A nanobody against bacterial glutaredoxin

The starting design was a 125-residue nanobody (VHH) modelled against a bacterial glutaredoxin, which it met with all three CDR loops and part of its framework.

Target sequence: MKKFTIYTTNVCPYCVRAKALFDRKGFAYDELNAEDAKIREEMLAKSGGMRTVPQIFLGHIHIGGCDELYALEKDGKLDGMVEG

Starting design: DVQLVESGGGLVQAGGSLRLSCAASGFTFSDWAMYWGRQAPGKGREWVSGIMADGLETAYASSVKGRFTISRDNAKNTLYLQMNNLKPEDTALYYCAKHKKLIGGYALSGDDYYWGQGTQVTVSS

Predicted structure:
């Protein structure tokens, strides 16, 4: 199964909501805290300049934020993406 | 004009409780995520808690998780912070905050937020 990367901050309710989906689905993820300047610069580079959290990746694929993640789950696409 | 007015601070002994309120006006409160931050003497401002517009998800700094509860009443345009088991290190000026432009998600810079005037919480040992 592929592993997500989620960029977060300490106090981000949309980040909590995204991680709740990961936990509920049993999806593996690494959490990187963008309050750290190096992690924030990495996030900006990978997201093409997005300054908001969460920023969610599955391998090389930029999923987007919380809304984009939940839209994929609603469409039934996430399980296949994780397993494929 | 966005206005955020905090109240409910005061002097309390360690182990005690306080409930902070933030009265919001000048925007459609129910559409926006809201946040609490604090600034201890001689320190920079730090985030404490956040809540989604509909109240369904909340987030907390690790230092307050399990002791503080953020909530909102969208009918009253009011944000709350229930603070239990207070510690001297919780002493700070507490602010509520709203992002200037971003309805959802969380921006990284504090300069992108409207902040209230703050309410002082002092916890004696």
């Amino acid at each position: 199964m592929k592993k997500f990367t989620i960029y977060t901050t300490n106090v981000c309710p949309y980040c909590v909501r995204a991680k709740a989906l990961f936990d509920r689905k049993g999806f593996a993820y690494d959490e990187l805290n963008a309050e750290d300047a190096k992690i924030r610069e990495e996030m900006l580079a990978k997201s093409g300049g997005m300054r908001t959290v969460p920023q969610i990746f599955l391998g090389h694929i930029h999923i987007g934020g919380c809304d984009e993640l939940y839209a994929l789950e609603k469409d039934g696409k996430l399980d296949g993406m994780v397993e494929g | 004009d966005v206005q955020l007015v905090e109240s409910g601070g005061g002097l309390v002994q360690a182990g005690g409780s306080l409930r902070l309120s933030c009265a919001a006006s000048g925007f459609t409160f129910s559409d926006w995520a809201m946040y609490w931050g604090r600034q201890a003497p001689g320190k920079g401002r730090e985030w404490v808690s956040g809540i989604m517009a509909d109240g369904l998800e909340t987030a907390y700094a690790s230092s307050v998780k399990g002791r503080f509860t953020i909530s909102r009443d969208n009918a009253k345009n009011t944000l709350y912070l229930q603070m239990n088991n207070l510690k001297p290190e919780d002493t700070a000026l507490y602010y509520c905050a709203k992002h200037k432009k971003l309805i959802g998600g969380y921006a990284l810079s504090g300069d992108d937020y409207y902040w209230g005037q703050g309410t002082q919480v002092t916890v004696s040992s």

Residues are numbered sequentially along each chain, not by an antibody scheme. The binder's Tyr35 in CDR1 and Met52, Glu57 and Ala59 in CDR2 gathered around target Pro13. Met52 and Glu57 also reached Arg17 on the same target helix, while framework Trp47 lay against target Val11. In CDR3, Leu102 rested on target Thr52, Tyr106 made a backbone hydrogen bond with target Val53, and Leu108 met target Arg40 and Arg51.

All structures and effects described here were computed, and no binding was measured. Each candidate was made from and compared with the working design, the best variant up to that point.

1. Mutating glycine 105 to serine in CDR3 left predicted binding about the same. Both residues only grazed target Tyr14 and Val53, so the added hydroxyl appeared to find room but no useful partner. The starting design remained the working design.

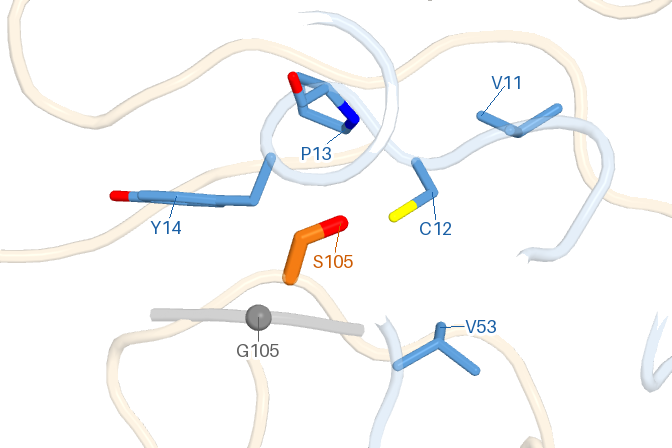
Glycine 105 to serine, with the old residue gray, the new one orange and target residues, including Tyr14 and Val53, blue. In every panel, a dashed line is a polar contact in that particular model; a bond that most other predictions lack is treated as absent in the text.

2. Changing methionine 52 to leucine in CDR2 was predicted to boost binding, and this candidate became the working design. Leucine kept methionine's contacts with target Pro13, Tyr14 and Arg17. Nearby, binder Asp54 and Glu57 gained salt bridges to Arg17, and Glu57 reached target Val16. The shorter, less flexible side chain may have let the loop settle more closely on the helix.

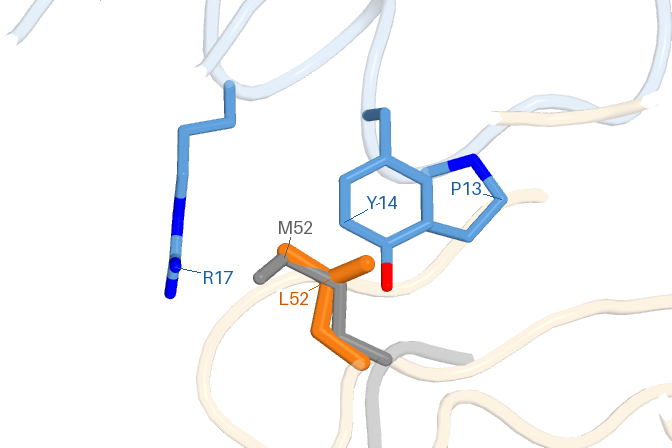
Methionine 52 to leucine, with target Pro13, Tyr14 and Arg17.

3. The mutation of alanine 33 to tryptophan in CDR1 was predicted to diminish binding severely. Alanine's methyl group had rested against target Tyr14, whereas with tryptophan the binder could not be placed reliably. The large indole probably did not fit so close to the target's ring, and alanine stayed.

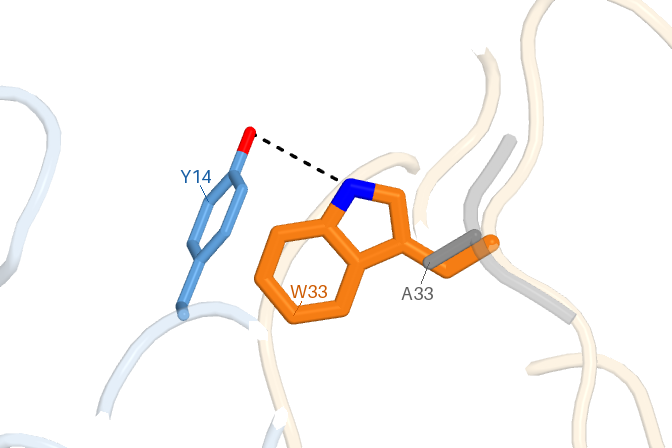
Alanine 33 to tryptophan, beside target Tyr14.

4. Predicted binding also diminished sharply on mutating glycine 50 to glutamine in CDR2, and the candidate was set aside. Glycine had made only faint contact with target Val11 and Pro13, and the mutant gave no dependable model of the complex. Faint contact apparently did not mean there was space for a long polar side chain.

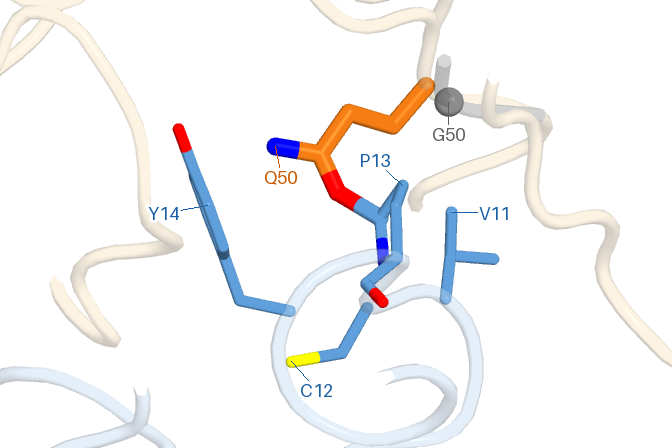
Glycine 50 to glutamine, with target Val11, Cys12, Pro13 and Tyr14.

5. Changing tyrosine 35 to phenylalanine in CDR1 was predicted to diminish binding. The ring still lay on target Pro13, but the backbone of binder Ile103 lost a hydrogen bond to target Tyr14. Since the mutation removed only a hydroxyl, that group may have helped hold CDR3 in position. Tyrosine was retained.

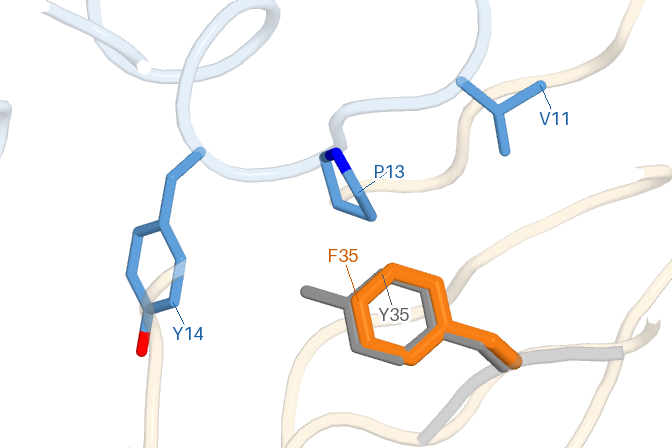
Tyrosine 35 to phenylalanine, near target Val11, Pro13 and Tyr14.

6. A boost in binding was predicted for leucine 102 to serine in CDR3, and the mutation was carried forward. Leucine had leaned on target Thr52, while serine made no lasting contact with the target; binder Tyr106 meanwhile recovered its starting contact with target Val11. A small polar residue may have freed the loop to sit better, although the contacts explained the gain only in part.

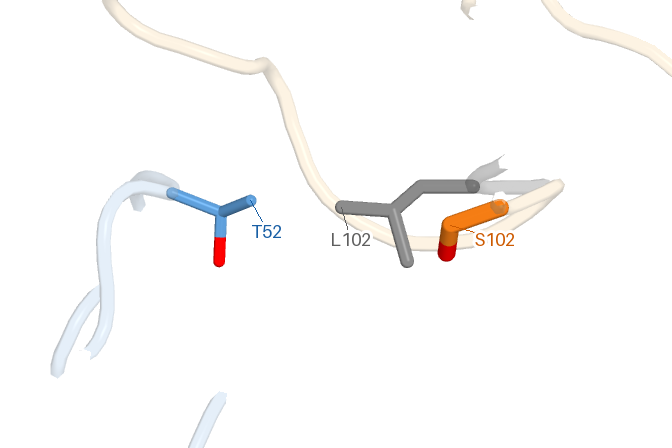
Leucine 102 to serine, with target Thr52.

7. Mutating glycine 50 to tyrosine greatly diminished predicted binding, so glycine stayed. Its light touch on target Val11 and Pro13 gave way to a complex too uncertain to interpret. An aromatic ring fared as poorly as glutamine's amide, which suggested that the difficulty was bulk more than any particular chemistry.

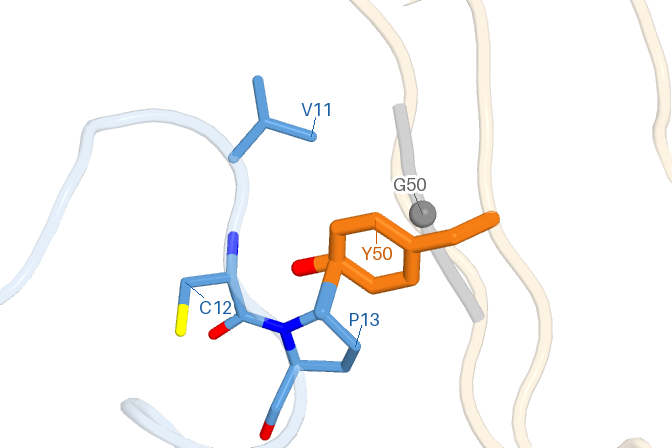
Glycine 50 to tyrosine, alongside target Val11, Cys12 and Pro13.

8. The change from glutamate 57 to tyrosine in CDR2 was predicted to boost binding and entered the working design. Glutamate had touched target Pro13, Val16 and Arg17, forming a salt bridge with the arginine. Tyrosine lay against Val16 and Arg17 alone, and binder Asp54 lost its salt bridge too. A flat ring can cover both a valine and the long side chain of an arginine, and here that seemed to outweigh the charge pairs.

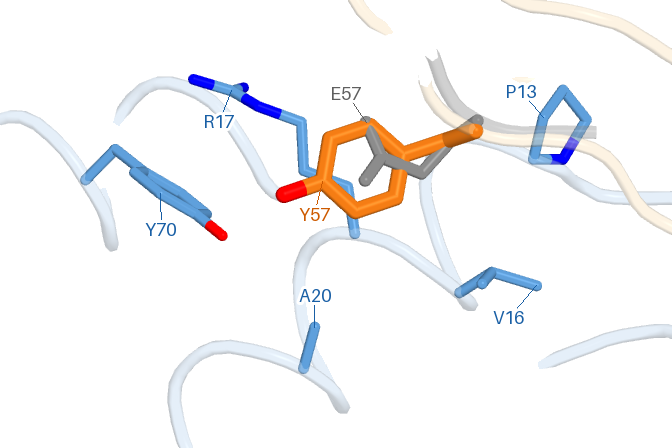
Glutamate 57 to tyrosine, with target Pro13, Val16, Arg17, Ala20 and Tyr70.

9. With isoleucine 51 to threonine in CDR2, predicted binding was essentially unchanged. Either side chain only brushed target Pro13. Both are branched at the beta carbon, so threonine may have preserved the local shape at a position with little direct role in the interface. The working design kept isoleucine.

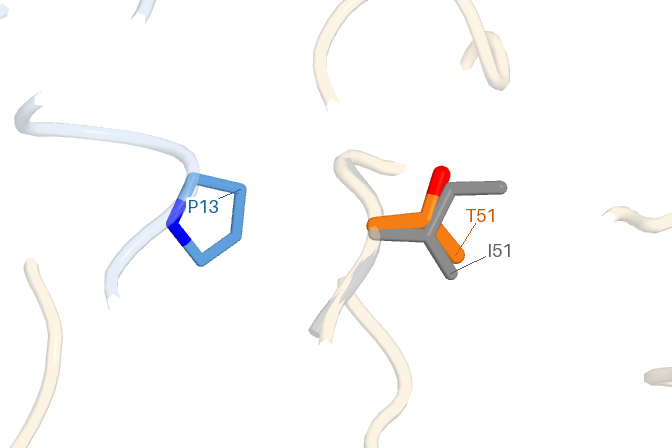
Isoleucine 51 to threonine, near target Pro13.

10. Changing leucine 108 to isoleucine in CDR3 made no clear difference to predicted binding and was not adopted. By this stage leucine touched target Arg40, Arg51 and Val53 and shared a backbone hydrogen bond with Arg51. Isoleucine kept only the Arg40 contact. The contacts did not explain why these losses cost so little, though hydrophobic bulk against Arg40 may have been enough.

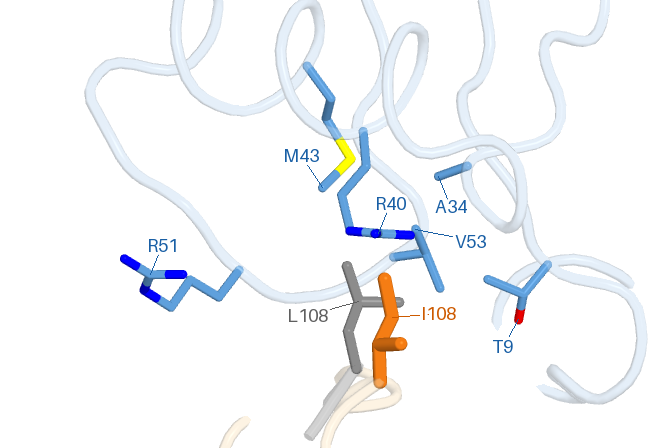
Leucine 108 to isoleucine, with target residues including Arg40, Met43, Arg51 and Val53.

11. Binding was predicted to diminish on mutating leucine 52 to tryptophan. The indole met the same target residues, Pro13, Tyr14 and Arg17, but binder Ala59 lost its contact with Pro13. The larger group probably lifted part of CDR2 away from the helix. Leucine stayed, having ranked above both a longer and a bulkier hydrophobic residue.

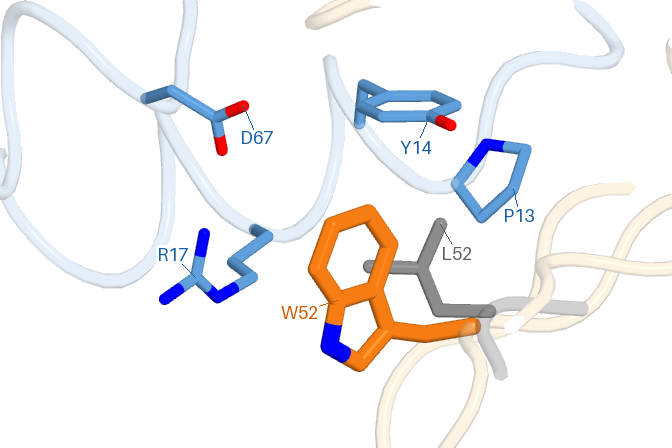
Leucine 52 to tryptophan, with target Pro13, Tyr14, Arg17 and Asp67.

12. Alanine 59 to lysine, in CDR2, was predicted to diminish binding and was dropped. Alanine had sat against target Val11, Cys12 and Pro13. Lysine kept those contacts and extended to target Asn10 and Val16, but it brought its positive charge close to target Lys19. Repulsion, crowding or both probably outweighed the wider contact.

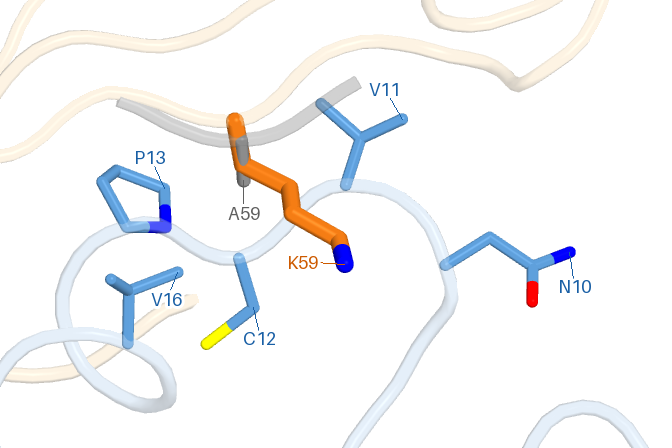
Alanine 59 to lysine, among target Asn10, Val11, Cys12, Pro13 and Val16.

13. Mutating tyrosine 57 to glutamine diminished predicted binding. Glutamine touched target Pro13 as well as Val16 and Arg17, and binder Asp112 gained a salt bridge with target Arg51. As with glutamate earlier, a flexible polar side chain seemed to cover this stretch of helix less well than a ring. Tyrosine remained in place.

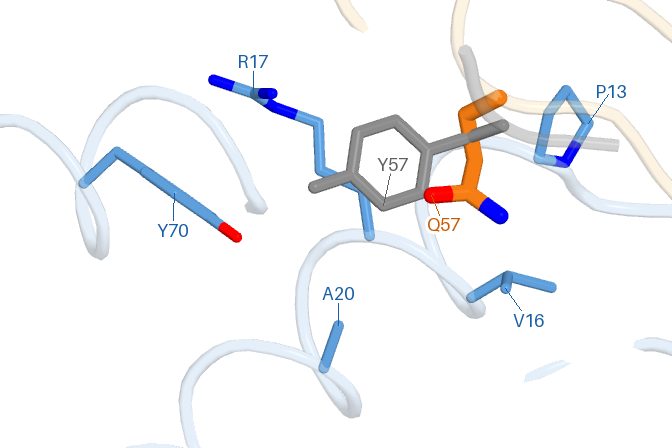
Tyrosine 57 to glutamine, with target residues including Pro13, Val16 and Arg17.

14. For glycine 50 to isoleucine, the prediction was greatly diminished binding. Where glycine had skimmed target Val11 and Pro13, the branched hydrophobic residue left no trustworthy arrangement of the two proteins. Polar, aromatic and aliphatic replacements had now behaved alike, pointing to a lack of space or a need for glycine's backbone freedom. Glycine was kept.

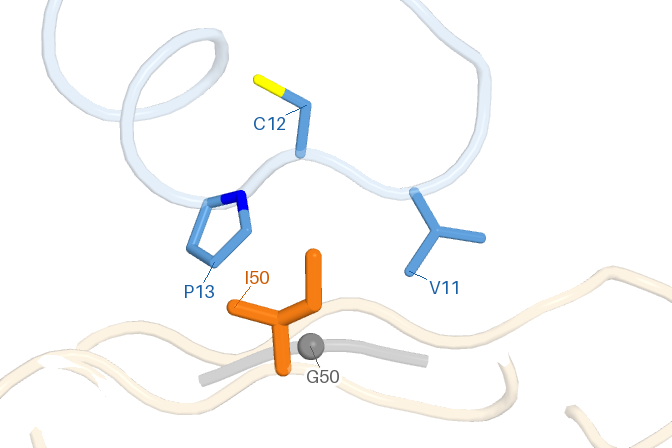
Glycine 50 to isoleucine, beside target Val11, Cys12 and Pro13.

15. Changing tyrosine 106 to methionine in CDR3 was predicted to boost binding, giving a new working design. Methionine held on to target Val11 and Cys12 and to the backbone hydrogen bond with target Val53, but gave up tyrosine's packing against Thr9 and Val53. Binder Ile103 came to rest on target Thr52. A slimmer, flexible, nonpolar side chain may have fitted more easily between these target loops.

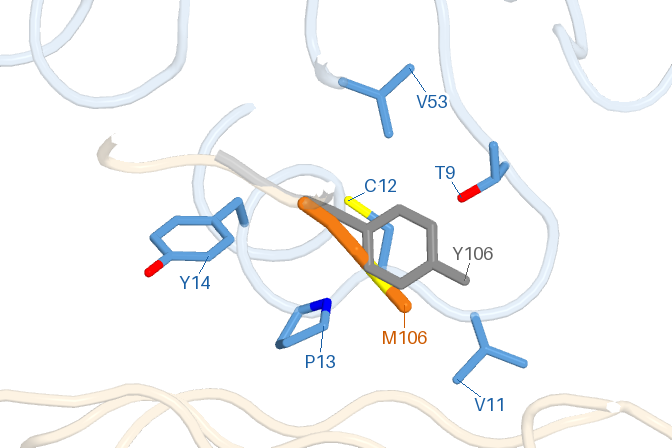
Tyrosine 106 to methionine, with target residues including Thr9, Val11, Cys12 and Val53.

16. Alanine 59 to leucine was predicted to diminish binding steeply, and alanine stayed. Leucine still touched target Val11 and Cys12 but exchanged Pro13 for Val16. In CDR3, Ile103 left target Thr52 and gained a backbone hydrogen bond to target Tyr14, while Leu108 reached target Met43. These distant changes suggested that the extra bulk shifted the whole binder. Taken with lysine, the result implied a size limit here regardless of charge.

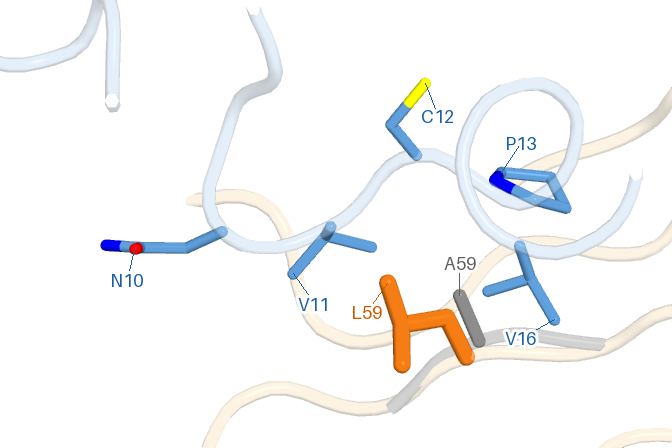
Alanine 59 to leucine, with target Asn10, Val11, Cys12, Pro13 and Val16.

17. Diminished binding was predicted for leucine 108 to glycine, which was not kept. Leucine's packing against target Arg40, Arg51 and Val53 and its backbone hydrogen bond were reduced to a glancing contact with Arg51. Binder Ile103 also parted from target Thr52. Since isoleucine had been tolerated, the position seemed to need a substantial side chain, perhaps to steady CDR3 as well as to cover the target.

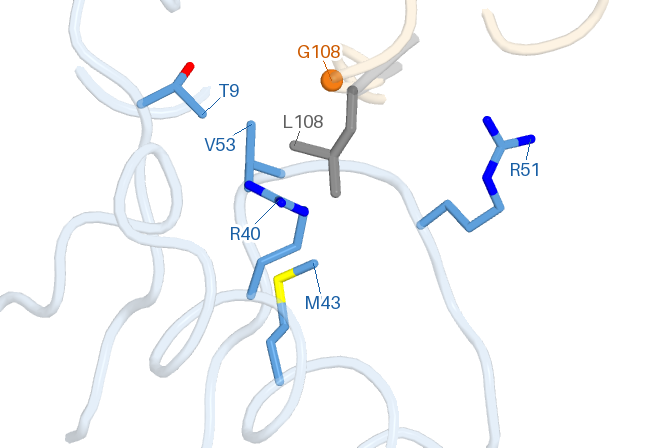
Leucine 108 to glycine, near target Thr9, Arg40, Met43, Arg51 and Val53.

18. Predicted binding held about level on mutating tyrosine 57 to tryptophan. The indole kept the contacts with target Val16 and Arg17 and extended to Ala20. Binder Ile103 traded its packing on target Thr52 for a backbone hydrogen bond to target Tyr14, and binder Leu108 reached target Met43. Either aromatic residue appeared to serve, and the working design kept tyrosine.

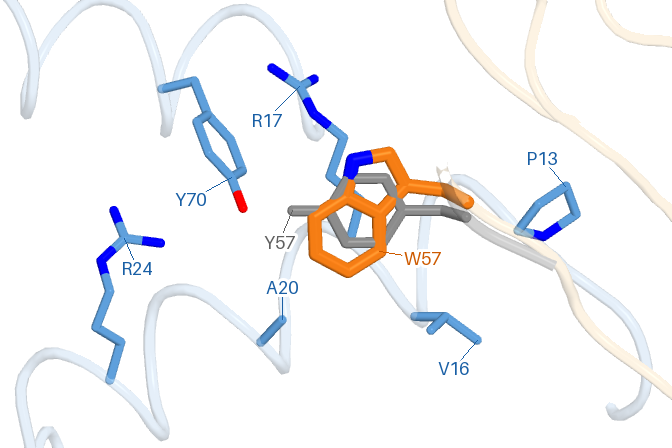
Tyrosine 57 to tryptophan, with target residues including Val16, Arg17, Ala20 and Arg24.

The best design overall was candidate 15, which combined methionine 52 to leucine, glutamate 57 to tyrosine, leucine 102 to serine and tyrosine 106 to methionine. It was predicted to bind far better than the starting design, and its interface was modelled with confidence.

Final design: DVQLVESGGGLVQAGGSLRLSCAASGFTFSDWAMYWGRQAPGKGREWVSGILADGLYTAYASSVKGRFTISRDNAKNTLYLQMNNLKPEDTALYYCAKHKKSIGGMALSGDDYYWGQGTQVTVSS

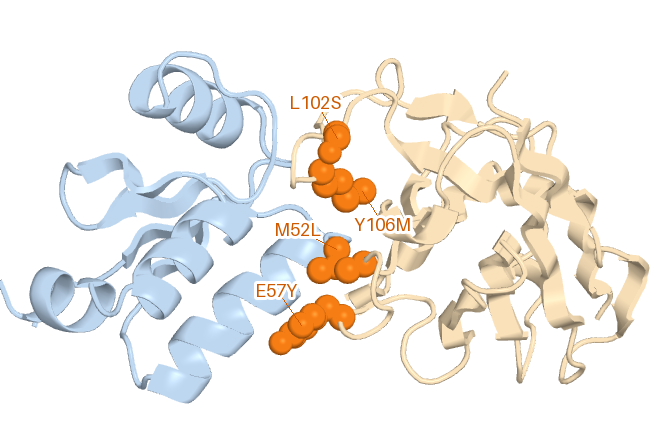
The whole final complex, with the target pale blue, the binder pale orange and the side chains that differ from the start as orange spheres.

The predictions favored a close, largely nonpolar fit over the target's surface from Val11 to Arg17. On the binder, this meant leucine at 52 against target Pro13, Tyr14 and Arg17, and an aromatic ring at 57 over target Val16 and Arg17, even at the expense of salt bridges. Binder Tyr35 did better with its hydroxyl than without it. Framework Trp47 lay against target Val11 but was never varied.

In CDR3, the predictions favored methionine over tyrosine at 106, against target Val11 and Cys12, with its backbone paired to target Val53. They also preferred a branched hydrophobic residue at 108 against target Arg40, and serine over leucine at 102. In the final design, binder Ile103 supplied the contact with target Thr52.

The main thing to avoid was bulk at the binder's small interface residues, since every enlargement tried at Ala33, Gly50 or Ala59 diminished predicted binding, usually by a large margin. Tryptophan at 52 and glycine at 108 were also disfavored, and positive charge near target Lys19 was a possible liability. Touching more of the target was no dependable guide; the predictions favored side chains sized to the space available.